Student: A cysteine on a strand of the target, a decapod acylphosphatase, stands out at this site. Here is the target sequence: MEVVSLDFEVFGKVQGCNFTKVAKEKADGLGITGWIKNMKTGTVAGRIQGNKTVVDQMVKWLSEEGSPGCHIDRCQLTNQQAIIRPDYPNFSLKF

The binder is a nanobody, numbered sequentially along its chain, and it starts as: DVQLVESGGGLVQPGGSLRLSCAASGFKVSTWTVGWFRQAPGKEREFIGAIIGKWIVLMYAVSEKGRFTISRDNSKNTLYLQMNSLRPEDTAVYYCAAKKSTFIGMTESSFDYWGQGTLVTVSS

Co-folded model of the target and the binder:
């Protein structure tokens, strides 16, 4: 099974609204691995890995919905790659 | 009919800035994927970045170093490429491209509609 890997950064009022905790719940439900972190600059960034369908669904959540109370200005994606297998055993919050 | 018309190309000195425009017709830029490619002389067409679908999802080529910014004005149905800190190697024909699909994983071959391009020359 081909795995898609993407790096993301979400801009807006996205810290202080449980964005990373809700993102973990979403990623776990989709079977996505990787990590997410609140950045010192006020953004939320990380890496997601999974099949194309679930990665697309996670990107849509990151860019369109987010957690309750957040305001997303934009979502920036980089480093899209096809990899043989996930690099992470789960989806983790990083501090 | 779908049309994409690029404008704003020209001669600029190294270190300069330039803003390209892509006026779209026949579809709404807010609902499709619309992006920028470039082709330097003797090179293959290179993906720069795109805005994907209704929401603002920006996807940039890995090789970009943050000098280029893509934006969109839905009321004018127009996509923009802001290029800063230009270098001679940025000399190329810049193309606007579009597709209906909003799935990620964009390749050059997945874009169905192309403009005729606008030439950017970076030279002292």
């Amino acid at each position: 099974m081909e795995v898609v890997s993407l790096d993301f950064e979400v801009f807006g009022k996205v810290q202080g609204c449980n964005f990373t905790k809700v993102a973990k719940e979403k990623a776990d439900g989709l079977g996505i691995t990787g990590w997410i972190k609140n950045m010192k600059t006020g953004t939320v960034a990380g890496r997601i890995q999974g099949n194309k369908t679930v990665v697309d669904q996670m990107v849509k959540w990151l860019s369109e919905e987010g957690s309750p109370g957040c305001h997303i200005d934009r979502c920036q994606l980089t480093n899209q790659q096809a990899i043989i297998r996930p690099d992470y055993p789960n989806f983790s919050l990083k501090f | 009919d779908v049309q994409l018309v690029e404008s704003g190309g020209g001669l600029v000195q190294p270190g300069g800035s330039l803003r390209l425009s892509c006026a779209a017709s026949g579809f709404k830029v807010s609902t499709w994927t619309v992006g920028w490619f470039r082709q330097a002389p003797g090179k293959e067409r290179e993906f720069i970045g795109a805005i994907i679908g209704k929401w603002i999802v920006l996807m940039y080529a890995v090789s970009e170093k943050g000098r280029f910014t893509i934006s969109r004005d839905n009321s004018k149905n127009t996509l923009y490429l802001q290029m800063n800190s230009l270098r001679p190697e940025d000399t190329a024909v810049y193309y606007c491209a579009a597709k209906k699909s909003t799935f990620i994983g964009m390749t050059e071959s997945s874009f169905d509609y192309w403009g005729q391009g606008t030439l950017v020359t970076v030279s002292s």

What holds the two together?

Tutor: The binder's CDR2 region pairs with that strand through backbone hydrogen bonds to target C75 and L77. In CDR3, binder F103 and I104 rest against the target helix around D56. All structures here are computed, and each effect reflects a model's rating of the predicted interface rather than a measurement. Each trial alters the best design so far, the parent sequence.

Student: What does I56N+T102Q do?

Tutor: It scores below the parent sequence. Binder I56 in CDR2 lies against target R74 and bonds to the C75 backbone, while T102 in CDR3 grazes target D56 and K60. The variant has no reliable placement, and neither change can be singled out.

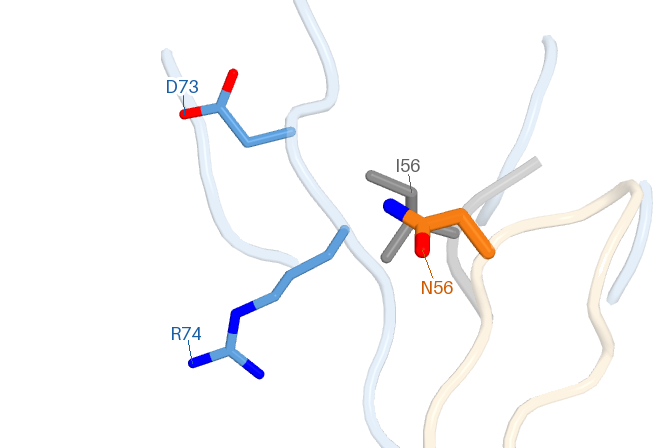
I56N near target D73 and R74, with the old side chain gray, the new one orange and target residues blue. Each close-up shows one of several predicted models, with close polar atoms joined by dashes; the text counts only contacts that most of the models share.

Student: And L58T?

Tutor: Predicted binding is reduced. Binder L58 in CDR2 pairs its backbone with target C75 and L77. Threonine generally suits strands, yet the model cannot settle on a pose, so the contacts offer no explanation.

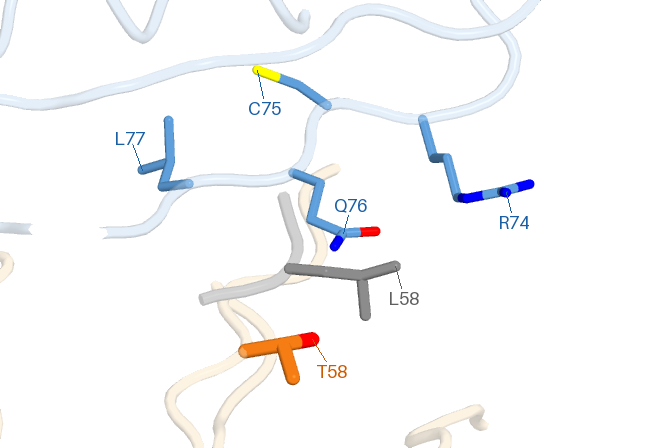
L58T laid onto the earlier pose, beside target R74, C75, Q76 and L77.

Student: How about T102H+G105T, in CDR3?

Tutor: Predicted binding is essentially unchanged, so the parent sequence stays. Binder T105 gains a hydrogen bond to target K52, where glycine only brushes Q80, but H102 keeps no lasting contact. A gain and a loss may cancel, or both may matter little.

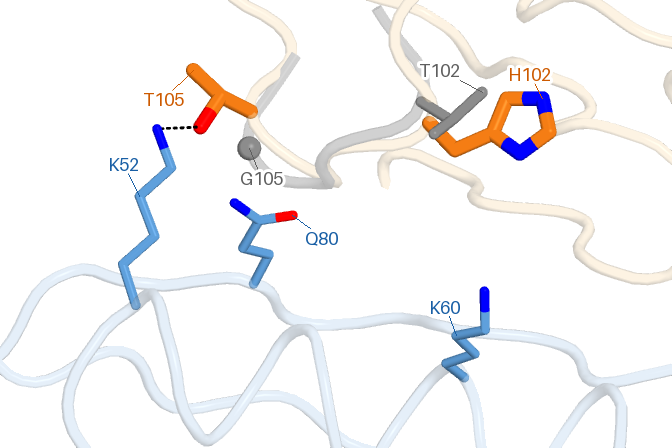
T102H+G105T with target K52, K60 and Q80.

Student: What happens with L58R?

Tutor: It is expected to be a weaker binder. The pose that pairs this position with target C75 and L77 becomes uncertain. A long, charged side chain may fit poorly along the strand.

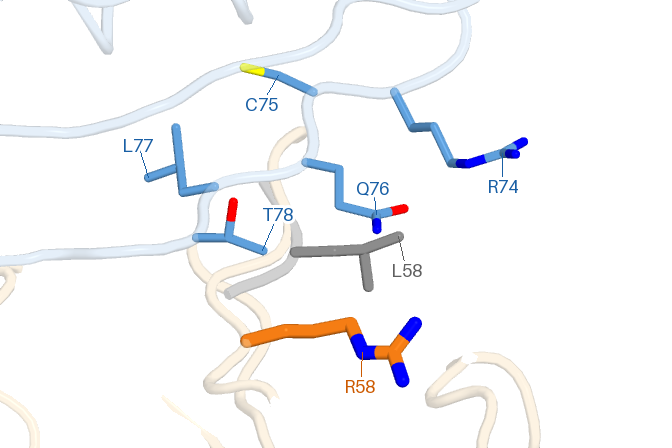
L58R laid onto the earlier pose, along target R74 to T78.

Student: And W55K, in CDR2?

Tutor: Predicted binding is improved, and this becomes the parent sequence. The tryptophan leans on target E64, whereas the lysine lies against target I72 and D73, hydrogen bonds to the I72 backbone and pairs its own backbone with C75. A flexible, positive side chain plausibly suits this acidic neighborhood. The strand pairing also slides, with binder V57 now bonding to target C75 and L77.

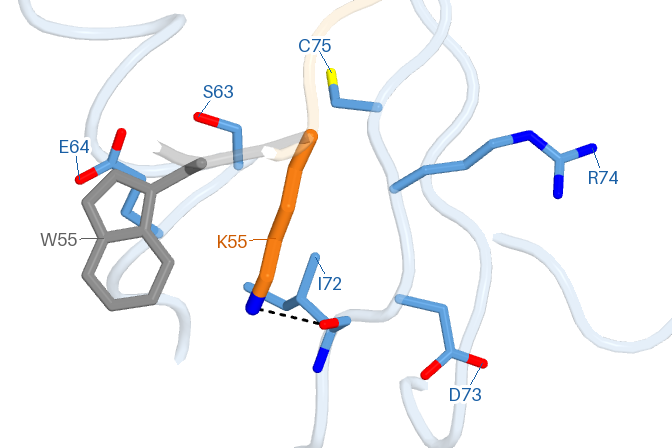
W55K among target S63, E64 and I72 to C75.

Student: With K55 in place, what does L58T do?

Tutor: It scores below the parent sequence. Leucine's packing against target L77 gives way to backbone bonds from T58 to target C75 and L77. The pose shifts: binder I56 returns to target R74, and binder K55 trades its I72 and C75 bonds for contact with E64. That exchange seems unfavorable in this sequence.

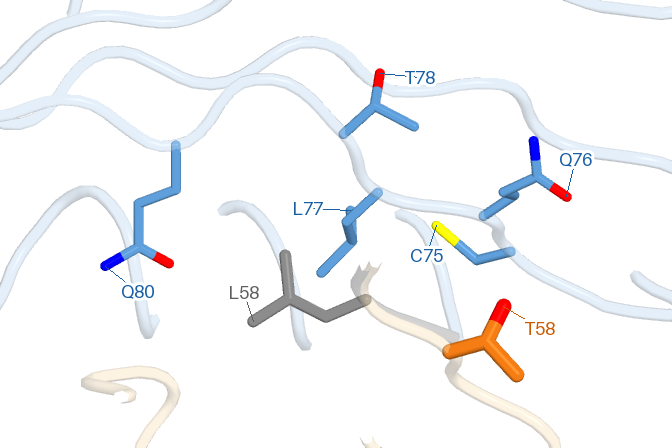
L58T beside target C75 to T78 and Q80.

Student: What about I56G+M59Y?

Tutor: It is far less likely to bind, by the model. In the parent sequence, binder I56 nestles among target V59, K60, S63 and L77, and binder M59 bonds to the L77 backbone. No dependable pose remains. Lost packing, tyrosine's bulk or both could be responsible.

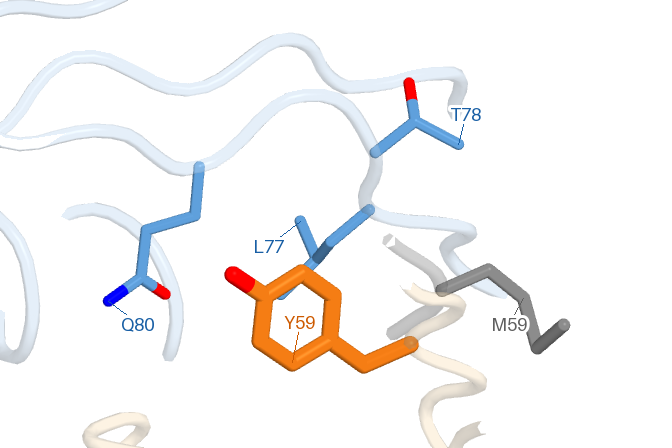
M59Y near target L77, T78 and Q80.

Student: And T102Q alone?

Tutor: Predicted binding is reduced. Binder T102 now hydrogen bonds to target K60 through both backbone and side chain, and the longer glutamine holds neither bond. Binder I104 also loses its backbone bond to target D56, suggesting that threonine helps seat the loop.

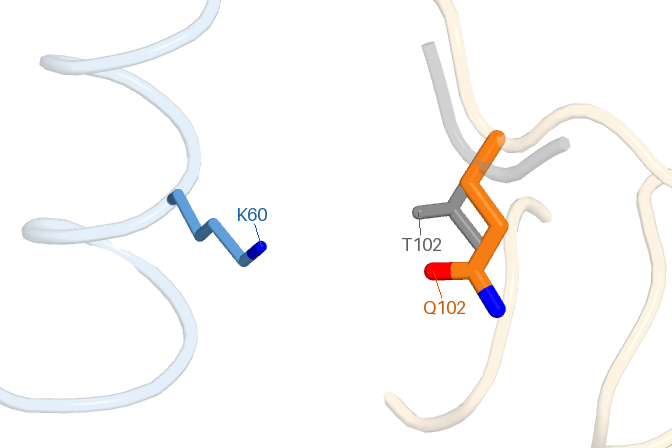
T102Q beside target K60.

Student: How does T102G fare?

Tutor: It also scores below the parent sequence. Glycine gives up the bonds to target K60 and only skims D56. The pose moves, with binder F103 gaining helix contacts while I56 loses some and M59 loses its bond to target L77. Small size alone apparently cannot replace threonine.

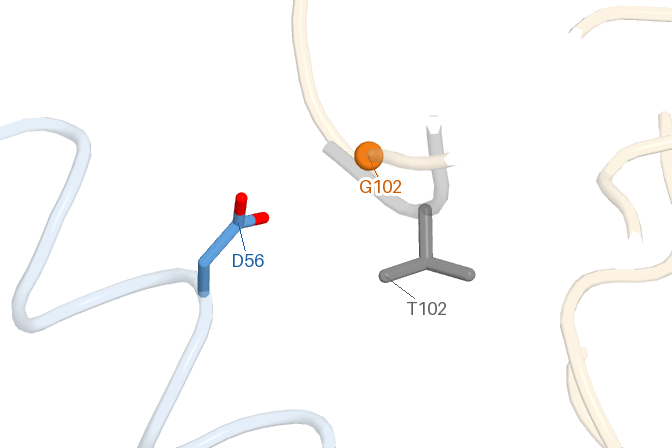
T102G near target D56, with the old binder laid onto the new pose.

Student: What does I56P+V57P give?

Tutor: A much weaker binder is expected. Binder I56 supplies packing, and V57 pairs with target C75 and L77, but the variant cannot be placed with confidence. Proline lacks a backbone amide hydrogen and distorts strands, so the pair probably disrupts that pairing.

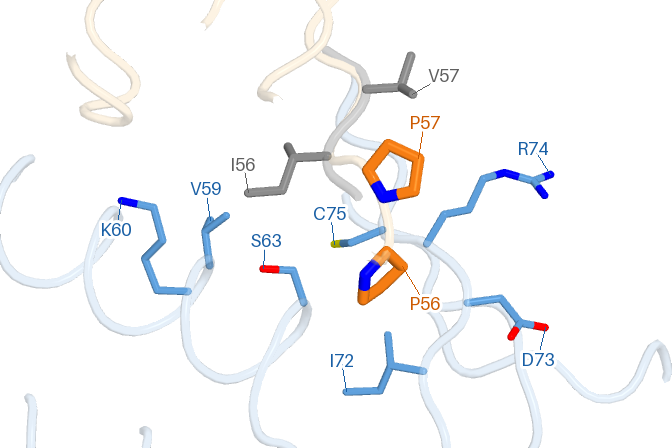
I56P+V57P laid onto the earlier pose, near target V59, K60, S63 and I72 to C75.

Student: And L58F?

Tutor: It scores about level with the parent sequence and is not kept. Phenylalanine preserves leucine's contact with target L77 and also reaches Q80, but the extra surface brings no evident benefit.

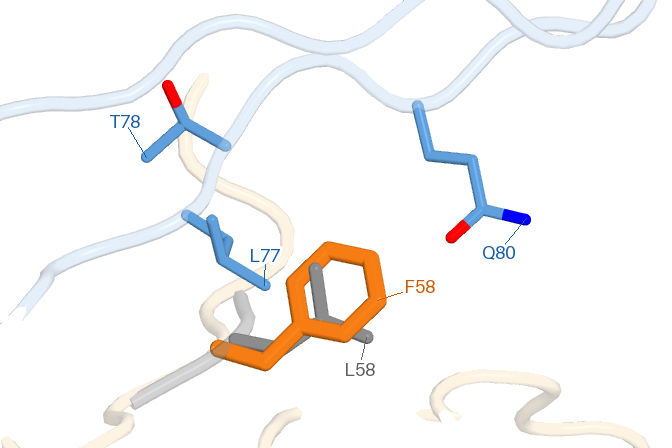
L58F with target L77, T78 and Q80.

Student: What about I56G+L58T?

Tutor: It scores far above the parent sequence and replaces it. Binder G56 gives up isoleucine's packing, and the pose shifts so that T58 pairs with the backbone of target C75 and L77, while binder V57 rests against both. Binder K55 moves to target E64, losing its I72 and C75 bonds.

L58T alone makes the same T58 bonds yet lowers the score, so glycine helps when threonine is present. Removing the side chain at 56 may let the strand settle into this alignment. Given the result for I56G+M59Y, that benefit seems to depend on context.

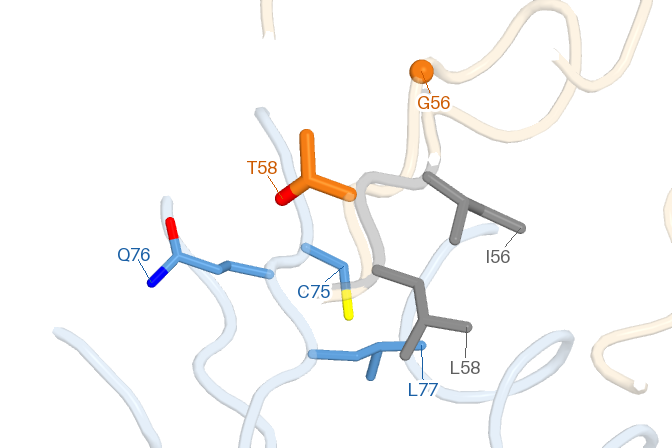
I56G+L58T beside target C75, Q76 and L77, with the old binder laid onto the new pose.

Student: What does G105D do?

Tutor: Predicted binding is improved, and the change joins the parent sequence. Binder G105 has no stable contact, whereas aspartate lies against target K52 and forms a salt bridge with it. Binder F103 also gains contact with target T53. Pairing opposite charges is the likely benefit.

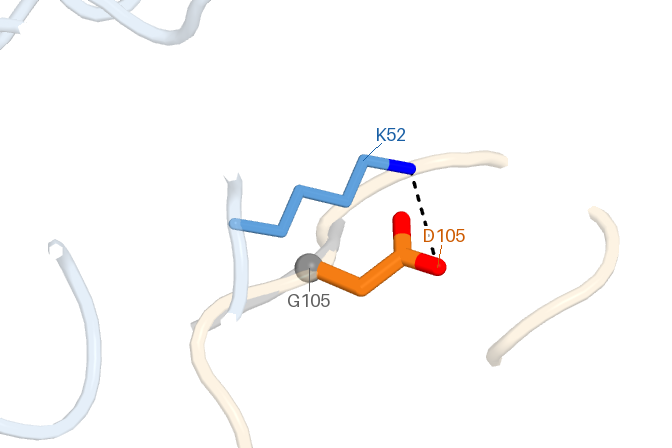
G105D beside target K52.

Student: And T58L+I104L?

Tutor: It scores far below the parent sequence. Binder L58 keeps the strand bonds and adds contact with target Q76. Binder L104 still touches target D56 and V59, but exchanges K52 packing and the D56 bond for contacts with L77 and Q80. Meanwhile, binder M59 leaves target L6, and framework Y60 and V62 lose their backbone bonds to target Q80. Those losses may explain the drop, though neither change is isolated.

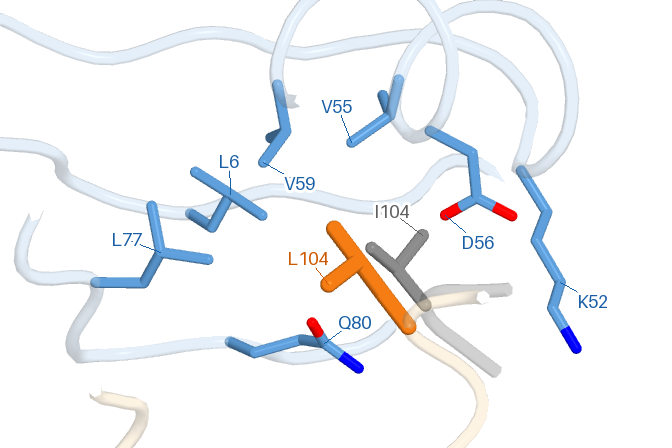
I104L among target L6, K52, V55, D56, V59, L77 and Q80.

Student: How about T102Y?

Tutor: The model makes binding much less likely. Binder T102 bonds through its backbone to target K60, and with tyrosine no convincing pose emerges. The ring may be too large here, consistent with threonine helping to position the loop.

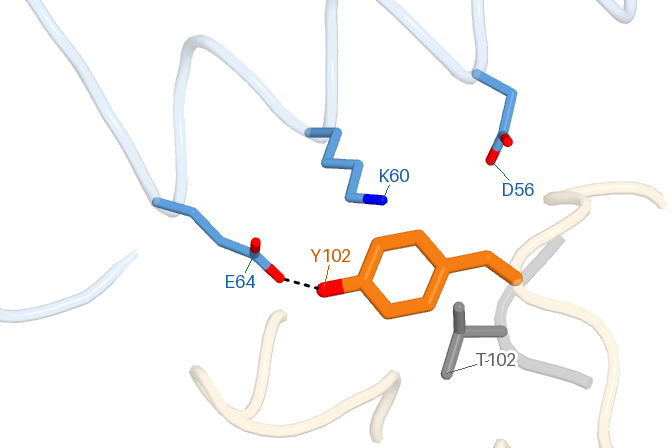
T102Y near target D56, K60 and E64.

Student: And F103D?

Tutor: Predicted binding is greatly reduced. Binder F103 covers target K52, T53 and D56, while aspartate hardly reaches D56, whose like charge probably repels it. Despite new contacts from binder Y60 and I104, M59 loses target L6, and the framework's backbone bonds to target Q80 disappear.

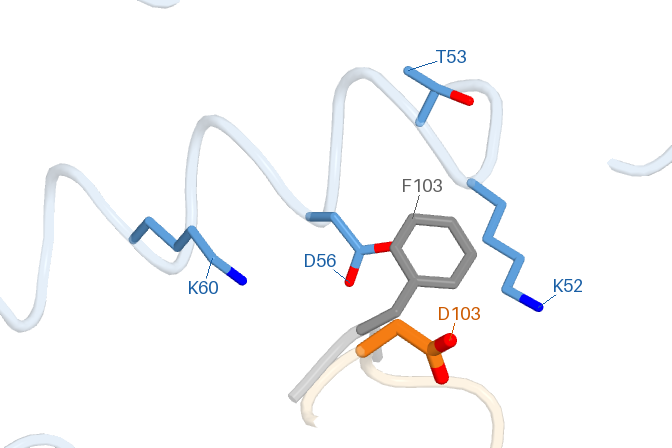
F103D with target K52, T53, D56 and K60.

Student: Which design comes out best overall?

Tutor: The one carrying W55K+I56G+L58T+G105D, which scores far above the start and has a confidently predicted interface. Its sequence is: DVQLVESGGGLVQPGGSLRLSCAASGFKVSTWTVGWFRQAPGKEREFIGAIIGKKGVTMYAVSEKGRFTISRDNSKNTLYLQMNSLRPEDTAVYYCAAKKSTFIDMTESSFDYWGQGTLVTVSS

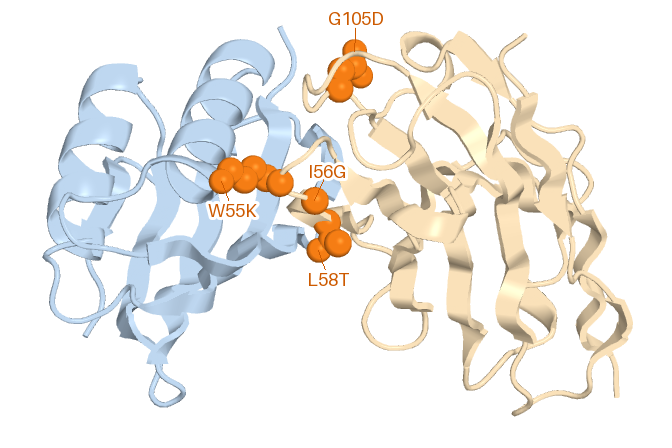
The final complex, with the target pale blue, the binder pale orange and side chains that differ from the start as orange spheres.

Student: So what does this target want from a binder?

Tutor: The predictions favor backbone pairing along the target strand, from binder T58 to target C75 and L77, continuing through framework Y60 and V62 to target Q80. Hydrophobic binder V57 and M59 cover target L77. Lysine is preferred to tryptophan at binder 55, near target E64, and glycine at 56 is favored together with threonine at 58.

Against the helix, they favor a compact threonine at binder 102 by target K60, an aromatic F103 and aliphatic I104 over target K52 and D56, and a negative charge at 105 facing K52. They disfavor prolines in the binder's pairing strand, arginine at 58, aspartate at 103, and glycine, glutamine or tyrosine at 102. Changes in CDR2 are best judged together, because its modelled alignment can slide.